Mutating a minibinder against bacterial ribosomal protein bL9

Target, large ribosomal subunit protein bL9: MKLILQEKVANLGNIGDQVVVKPGYARNFLLPLGKAVPATPEHIAEFEKQRAELEKAAAELLAKAKARAKKLEDKSFKITANASDEGRLFGSIGPREIAQAITEAGIEIEKREVDLSQGPIRQVGEYEVPLRLHTDVSVNVKIEVAPENSNS

Starting binder, 66 residues: SPEDEFEKLLKFLEKKYKGEEVKRKAKKLRREVERMMRNAGMSPSELQREMYNMLLRLLFEIKKNQ

Predicted structure:
Amino acid sequence: MKLILQEKVANLGNIGDQVVVKPGYARNFLLPLGKAVPATPEHIAEFEKQRAELEKAAAELLAKAKARAKKLEDKSFKITANASDEGRLFGSIGPREIAQAITEAGIEIEKREVDLSQGPIRQVGEYEVPLRLHTDVSVNVKIEVAPENSNS
Amino acid sequence: SPEDEFEKLLKFLEKKYKGEEVKRKAKKLRREVERMMRNAGMSPSELQREMYNMLLRLLFEIKKNQ
């Protein structure tokens, strides 16, 4: 008996898998408990429609990430912070501060998309920071950390 | 990461299919993912596959109520 799984079934498969099982297993366990439906053309089409919708949503997220990456390409962003005369920051610049600076410049970036694997920035200077916008999309941006201008 | 992709897709579904039942199911899925992340023994590919299947089941349940 050919079925489509409606949920994960141990040692058989996952939702959407088409499986062939003994008729007794289907009639006494899988079908009555709602764990599977017959693999009819109608049920196959319904499942493929829902899969296609999820894939479309995933494709839209990828496209949005690519569009953001294109806007960020070869861009630089300036962050001012309190620093000593020698350029040491009194605090640090982390992913949150970088994401905020880029978002304020018009491109929405979340702190979890900022890759500071070397740790927070503690010195004035110019840094190249990777942004991980999607599993398949990354872009490097330049971050200029400058001392706050106190001469007014 | 698989967790970040899961959360983005889940938020997309929550925005598209507004309702208290969708919010309740989404909250339950987030807790299930947290428990799954705490339990060692899954490879990154297995984790990604399980998260995708959770989203697919949610979408199917949403459509069944329309």

The site on the target combined a helical stretch from Phe47 to Leu61, loop residues such as Gln6, Glu7 and Ile15, and a patch around Arg112 and Thr135. The binder faced it mainly with its first and third helices. All structures and binding effects described here were computed, not observed. Each variant was built on the running best, initially the starting binder, and compared with it.

1. Glu50Ser+Leu56Asn was a large predicted loss for binding. In the binder's third helix, Glu50 had formed a salt bridge with target Lys8, and Leu56 had packed against target Phe47, Arg51 and Leu54. The variant could not be placed reliably on the target. The shorter, polar replacements may have given up the charge pair, the nonpolar packing or both.

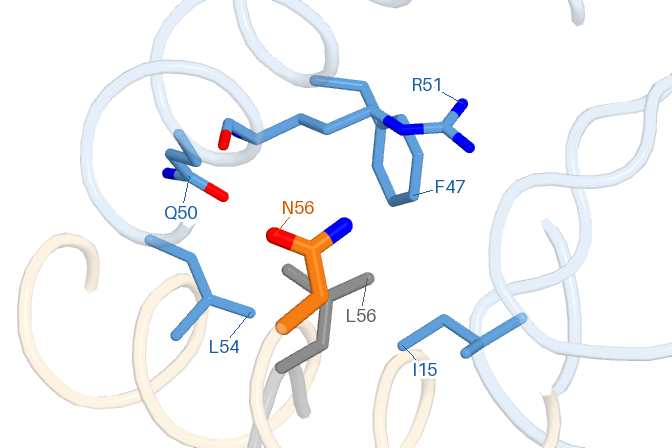
Leu56Asn near target Phe47, Arg51 and Leu54, with the old side chain gray, the new one orange and target residues blue, as in all close-ups. In every panel, a dashed line is a polar contact in that particular model; only those that persist from model to model count as bonds in the text.

2. Leu9Ile+Tyr17Glu underperformed the running best in the prediction. Leu9, in the first helix, had rested on target Ala57, Ala58 and Leu61, while Tyr17, in the following loop, had hydrogen-bonded to target Glu53. No dependable pose emerged. Glutamate might repel Glu53, and isoleucine, which branches nearer the backbone, might fit differently from leucine.

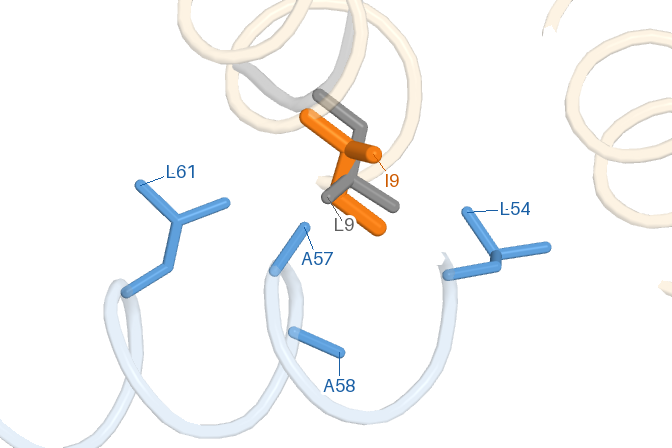
Leu9Ile beside target Leu54, Ala57, Ala58 and Leu61.

3. Following Asp4Pro+Tyr52His, predicted binding was essentially unaltered. Proline, early in the first helix, only grazed target Arg112, with which Asp4 had formed a salt bridge. Histidine, in the third helix, packed on target Leu54 as tyrosine had. The bridge appeared dispensable here, and a smaller ring seemed adequate.

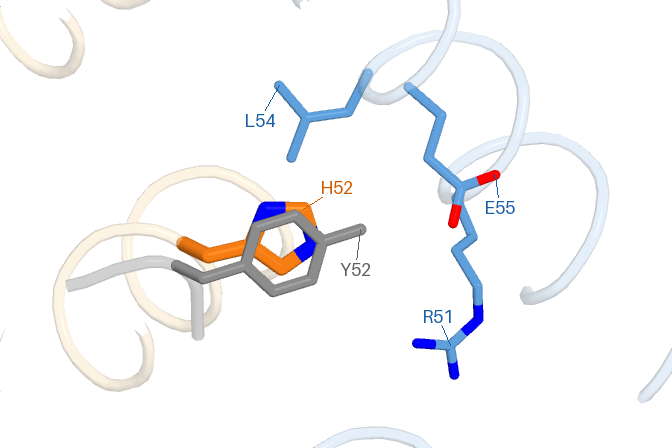
Tyr52His beside target Arg51, Leu54 and Glu55.

4. The Leu9Thr+Leu55Trp variant looked like a long step backward in the model. Leu9 had covered the target's Ala57, Ala58 and Leu61 patch, and Leu55, in the third helix, had leaned on target Leu54. The new binding geometry was uncertain. Threonine offers less nonpolar surface and tryptophan demands more room, so either could have spoiled the fit.

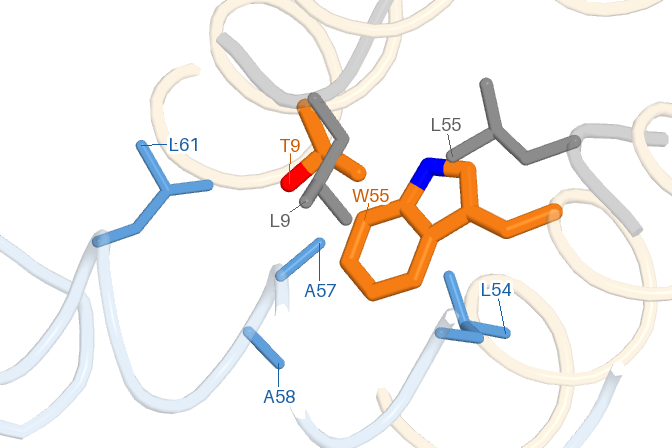
Leu9Thr and Leu55Trp with target Leu54, Ala57, Ala58 and Leu61.

5. Tyr52Glu+Lys63Arg was a computed loss for binding. Tyr52 had packed on target Leu54, and Lys63, late in the third helix, had lain against target Gln50 and paired with target Glu53. With no trustworthy pose, the cause stayed open. Arginine kept the positive charge, whereas glutamate put a negative one near target Glu55, which may have been unfavorable.

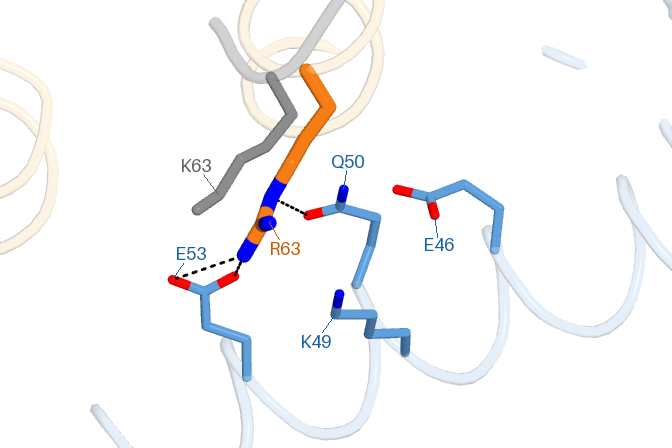
Lys63Arg among target Glu46, Lys49, Gln50 and Glu53.

6. Tyr52Arg+Lys63Ser roughly matched the running best in predicted binding. Arginine only brushed target Leu54 and Ala58. Serine exchanged the lysine's contacts with target Gln50 and Glu53 for a hydrogen bond to target Glu46, and binder Leu56 added packing on target Ile15 and Gln50. Neither original side chain seemed essential, although gains may have offset losses.

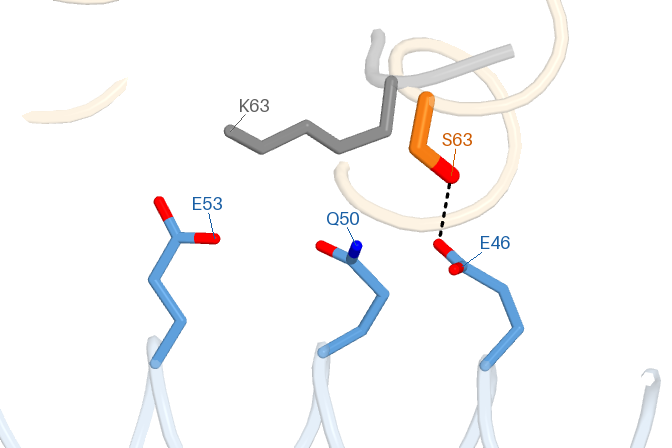
Lys63Ser with target Glu46, Gln50 and Glu53.

7. Following Tyr17Phe+Leu56Phe, predicted binding was reduced. Phenylalanine at 17 lacked the hydroxyl that had bonded to target Glu53. At 56 it brought a rigid ring to where leucine had fitted against target Phe47, Arg51 and Leu54. Either change could have mattered, and the pose was too uncertain to tell.

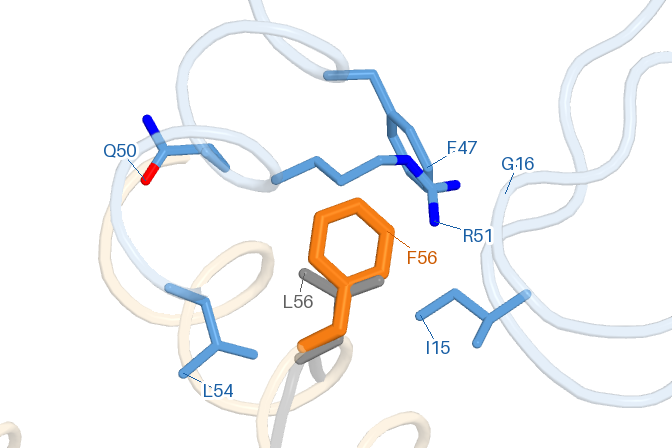
Leu56Phe near target Ile15, Phe47, Arg51 and Leu54.

8. The Lys16Gln+Tyr52Asn variant looked like a step backward in the calculation. Lys16, in the first helix, had formed a salt bridge with target Glu53, which neutral glutamine scarcely reached. Asparagine made little contact with target Leu54, and binder Leu56 also left that residue. Because variant 6 had tolerated weak contact at 52, the missing bridge was a plausible contributor.

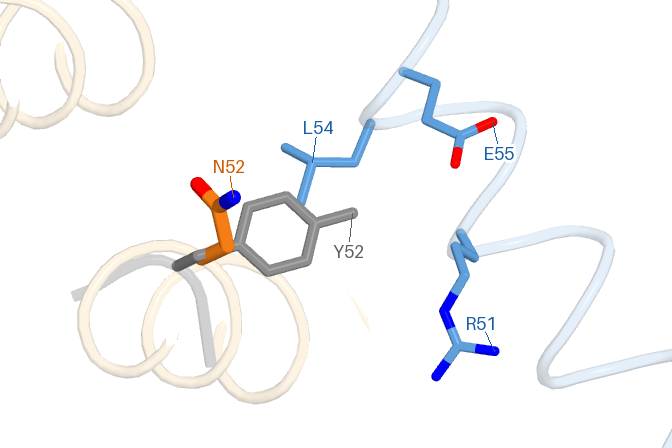
Tyr52Asn beside target Arg51, Leu54 and Glu55.

9. Glu50Trp+Leu56Gly was a large modelled loss for binding. Tryptophan could not replace the salt bridge to target Lys8. Glycine removed the side chain that had met target Phe47, Arg51 and Leu54, and it also tends to destabilize helices. No reliable pose was obtained, and as in variant 1, the two positions' effects could not be separated.

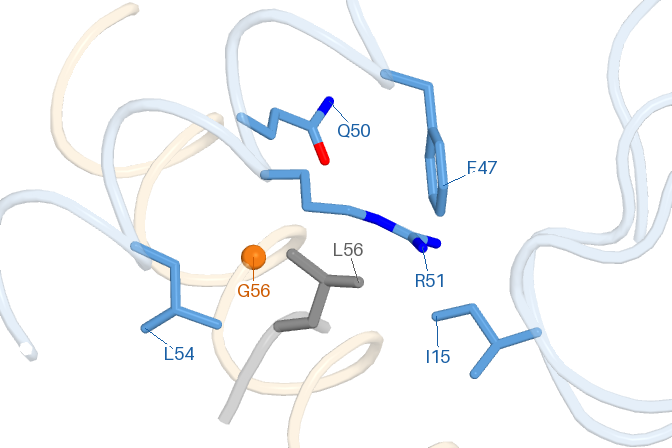
Leu56Gly near target Ile15, Phe47, Arg51 and Leu54.

10. Lys8Asp+Phe60Ile outperformed the running best in the prediction and replaced it. In the first helix, Lys8 had contacted target Leu61, Glu113 and the Leu133 backbone, but lay near the like-charged target Arg68. Aspartate instead formed a salt bridge with target Arg112. In the third helix, Phe60 had packed on target Gln6, whereas isoleucine settled against target Ile15, Phe47 and Gln50. Binder Leu56 also gained packing on Ile15 and Gln50. Better charge matching, closer nonpolar packing or both could explain the gain, and both mutations were carried forward.

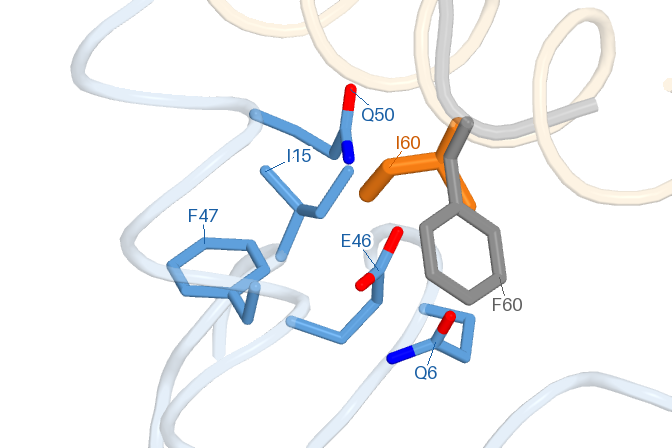
Phe60Ile among target Gln6, Ile15, Phe47 and Gln50.

11. Following Asp8Tyr+Leu56Glu, predicted binding was about the same. Tyrosine traded the bridge to target Arg112 for packing on target Leu61. Glutamate lost leucine's contacts with target Phe47 and Gln50, but still lay against target Ile15 and Leu54 and formed a salt bridge with target Arg51. Position 56 could apparently accept a charge that had a partner.

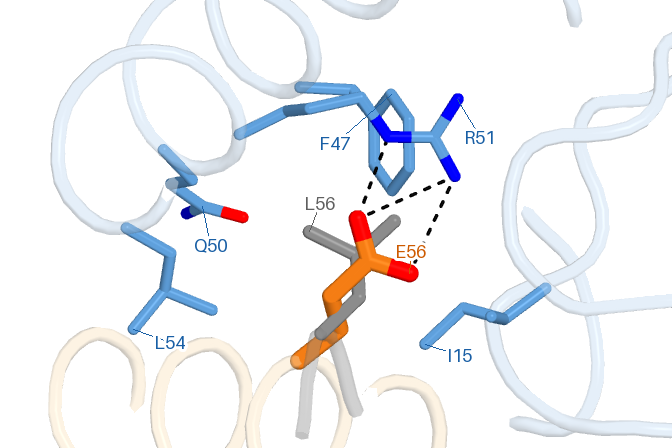
Leu56Glu with target Ile15, Phe47, Arg51 and Leu54.

12. The Ser1Asn+Tyr17Lys variant looked like an even trade in the model. The binder's first residue lost its backbone hydrogen bond to target Thr135. Lysine at 17 turned the hydrogen bond with target Glu53 into a salt bridge, while binder Lys63 lost its own bridge to that residue. Glu53 seemed to have exchanged one positive partner for another.

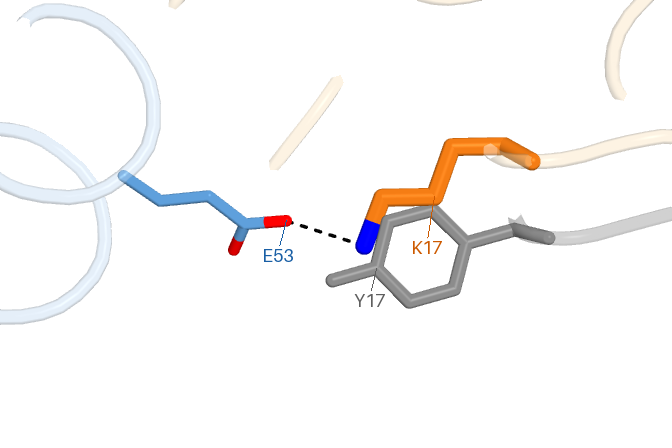
Tyr17Lys beside target Glu53.

13. Leu9Lys+Leu55Pro was a predicted loss for binding. Lysine gave up the packing on target Ala57, Ala58 and Leu61, only skimming target Leu54, Glu55 and Ala58. Proline hardly reached Leu54, and binder Tyr52 lost its packing there too. Poorer coverage of this nonpolar face was a likely cause, and proline may also have distorted the third helix.

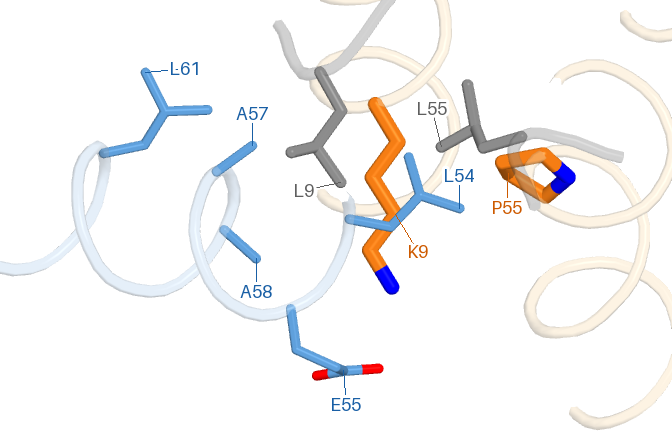
Leu9Lys and Leu55Pro along target Leu54, Glu55, Ala57, Ala58 and Leu61.

14. Phe12Ile+Lys64Arg outperformed the running best in computed binding and took its place. In the first helix, Phe12 had packed on target Ala57, and isoleucine reached target Leu61 as well. Near the end of the third helix, Lys64 had made no steady contact, and arginine only grazed target Gln6 and Gly34. Binder Asp8 gained packing on Leu61 and binder Arg57 bonded to the Gln6 backbone, while binder Glu50 lost its bridge to target Lys8 and binder Leu56 left target Leu54. The contacts suggested a better fit around Leu61, though neither mutation was tested alone. Both were kept.

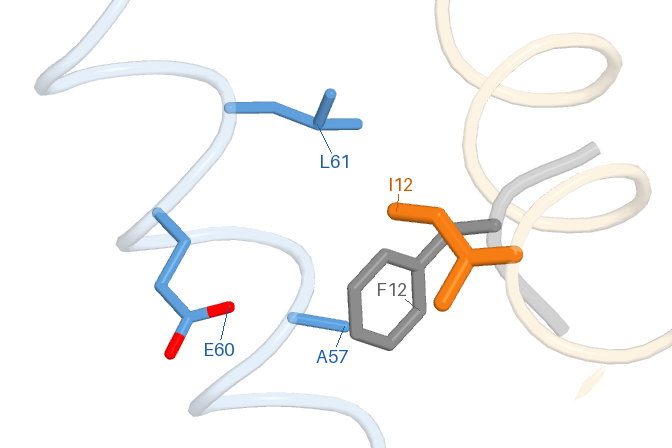
Phe12Ile beside target Ala57, Glu60 and Leu61.

15. Following Pro44Lys+Gln48Lys, predicted binding was little changed. Neither third-helix position had contacted the target steadily. Lys44 now brushed target Thr135 and Lys48 formed a salt bridge with target Asp136, while binder Arg57 lost its backbone bond to target Gln6. A charge pair at the rim may add little, since water competes for both partners.

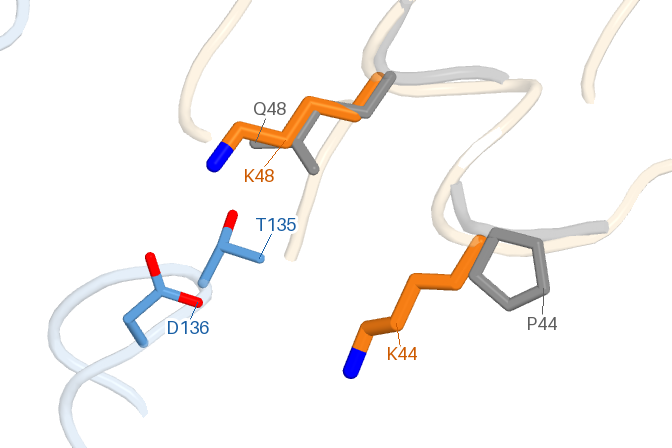
Gln48Lys and Pro44Lys near target Thr135 and Asp136.

16. The Glu7Asp+Arg57Asp variant looked like a setback in the prediction. Binder position 7, in the first helix, had only marginal contact with target Arg112 before and after. Arg57, in the third helix, had bonded to the target's Gln6 backbone and both packed and paired with target Glu7. Short, negative aspartate did none of this, which probably explained the decline.

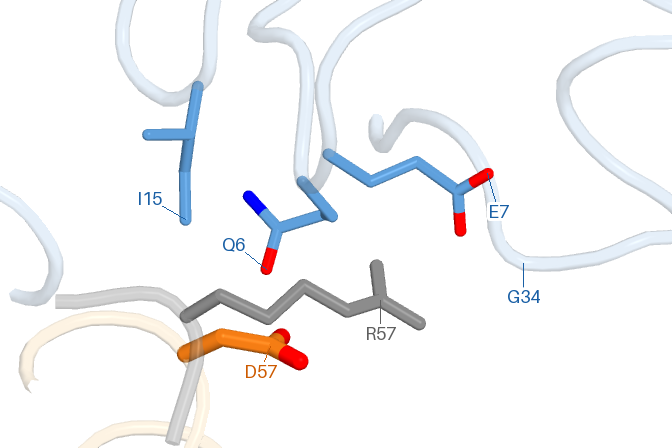
Arg57Asp with target Gln6, Glu7, Ile15 and Gly34.

17. Leu56Phe+Leu59Ile was a modelled loss for binding. Phenylalanine retained leucine's contacts with target Ile15, Phe47, Gln50 and Arg51. One turn along the helix, isoleucine kept target Gln50 but exchanged target Glu53 for Leu54. Binder Arg57 lost its backbone bond to target Gln6. These modest shifts did not clearly explain the result, although Leu56Phe had also appeared in the losing variant 7.

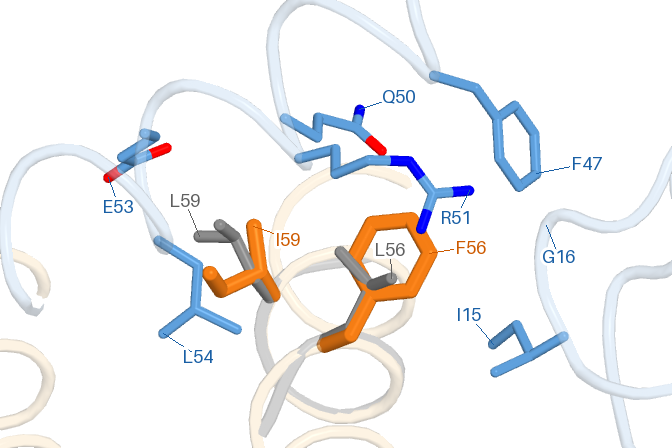
Leu56Phe and Leu59Ile against target Ile15, Phe47, Gln50, Arg51, Glu53 and Leu54.

18. Leu59Phe+Ile60Thr fell far short of the running best in the prediction. Phenylalanine packed on target Gln50 and Glu53 as leucine had. Threonine hydrogen-bonded to Gln50 but gave up isoleucine's packing on target Ile15, Phe47 and Gln50. The new polar bond probably could not repay that lost burial, although the larger ring at 59 may have contributed.

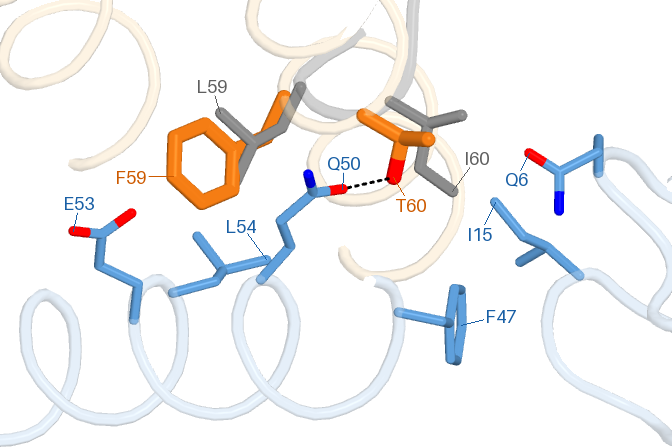
Ile60Thr and Leu59Phe near target Ile15, Phe47, Gln50 and Glu53.

19. Following Leu9Phe+Lys63Glu, predicted binding was sharply reduced. Leu9 had fitted target Ala57, Ala58 and Leu61, and Lys63 had packed on target Gln50. The model found no convincing pose. The ring may have been too bulky for its patch, and glutamate may have been repelled by target Glu46 and Glu53.

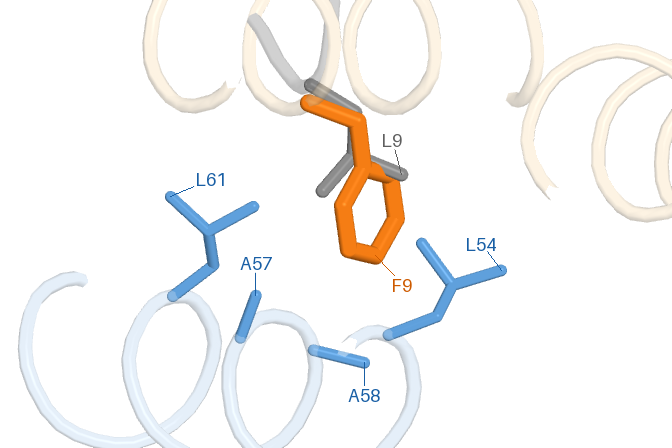
Leu9Phe beside target Leu54, Ala57, Ala58 and Leu61.

The overall best was variant 14, which differed from the start by Lys8Asp+Phe12Ile+Phe60Ile+Lys64Arg. It was predicted to bind far better than the starting binder, and its interface was modelled with confidence.

Final binder: SPEDEFEDLLKILEKKYKGEEVKRKAKKLRREVERMMRNAGMSPSELQREMYNMLLRLLIEIKRNQ

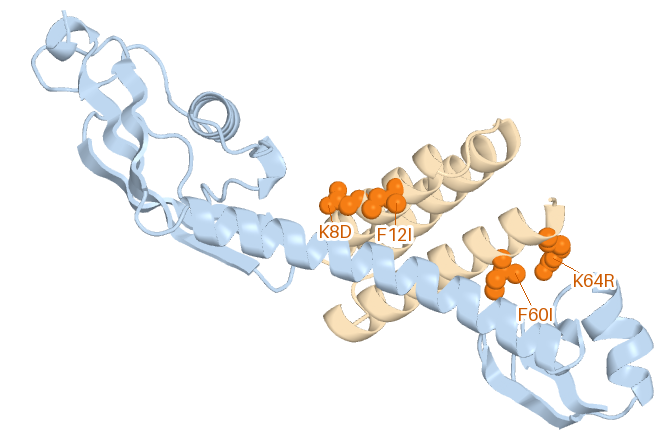
The final complex, with the target pale blue, the binder pale orange and the side chains that differ from the start as orange spheres.

Against this target, the predictions favored aliphatic side chains on two nonpolar patches. Binder Leu9 and Ile12 covered the patch around target Ala57 and Leu61, while binder Leu56 and Ile60 covered that around target Ile15 and Phe47. Between them, binder Leu55 met target Leu54, and binder Leu59 met target Gln50 and Glu53. Every variant that replaced Leu9, Leu55 or Leu59 fared worse, although mutations always came in pairs, so single-position preferences remained inferences.

Around this core, the predictions favored complementary polar groups: aspartate at binder position 8 for target Arg112, arginine at 57 for target Gln6 and Glu7, and lysine at 16 with a hydrogen-bond donor at 17 for target Glu53. Positions 1, 4, 44 and 48 tolerated change, as did 52 and 63 with some residues, and tyrosine at 8 together with glutamate at 56 broke even. The changes to avoid, on these predictions, were aromatic rings at 9, 55, 56 or 59, very small or short polar residues at 9, 56 or 60, proline at 55, and acidic residues at 17, 52, 57 or 63, where they would lie near the target's own glutamates.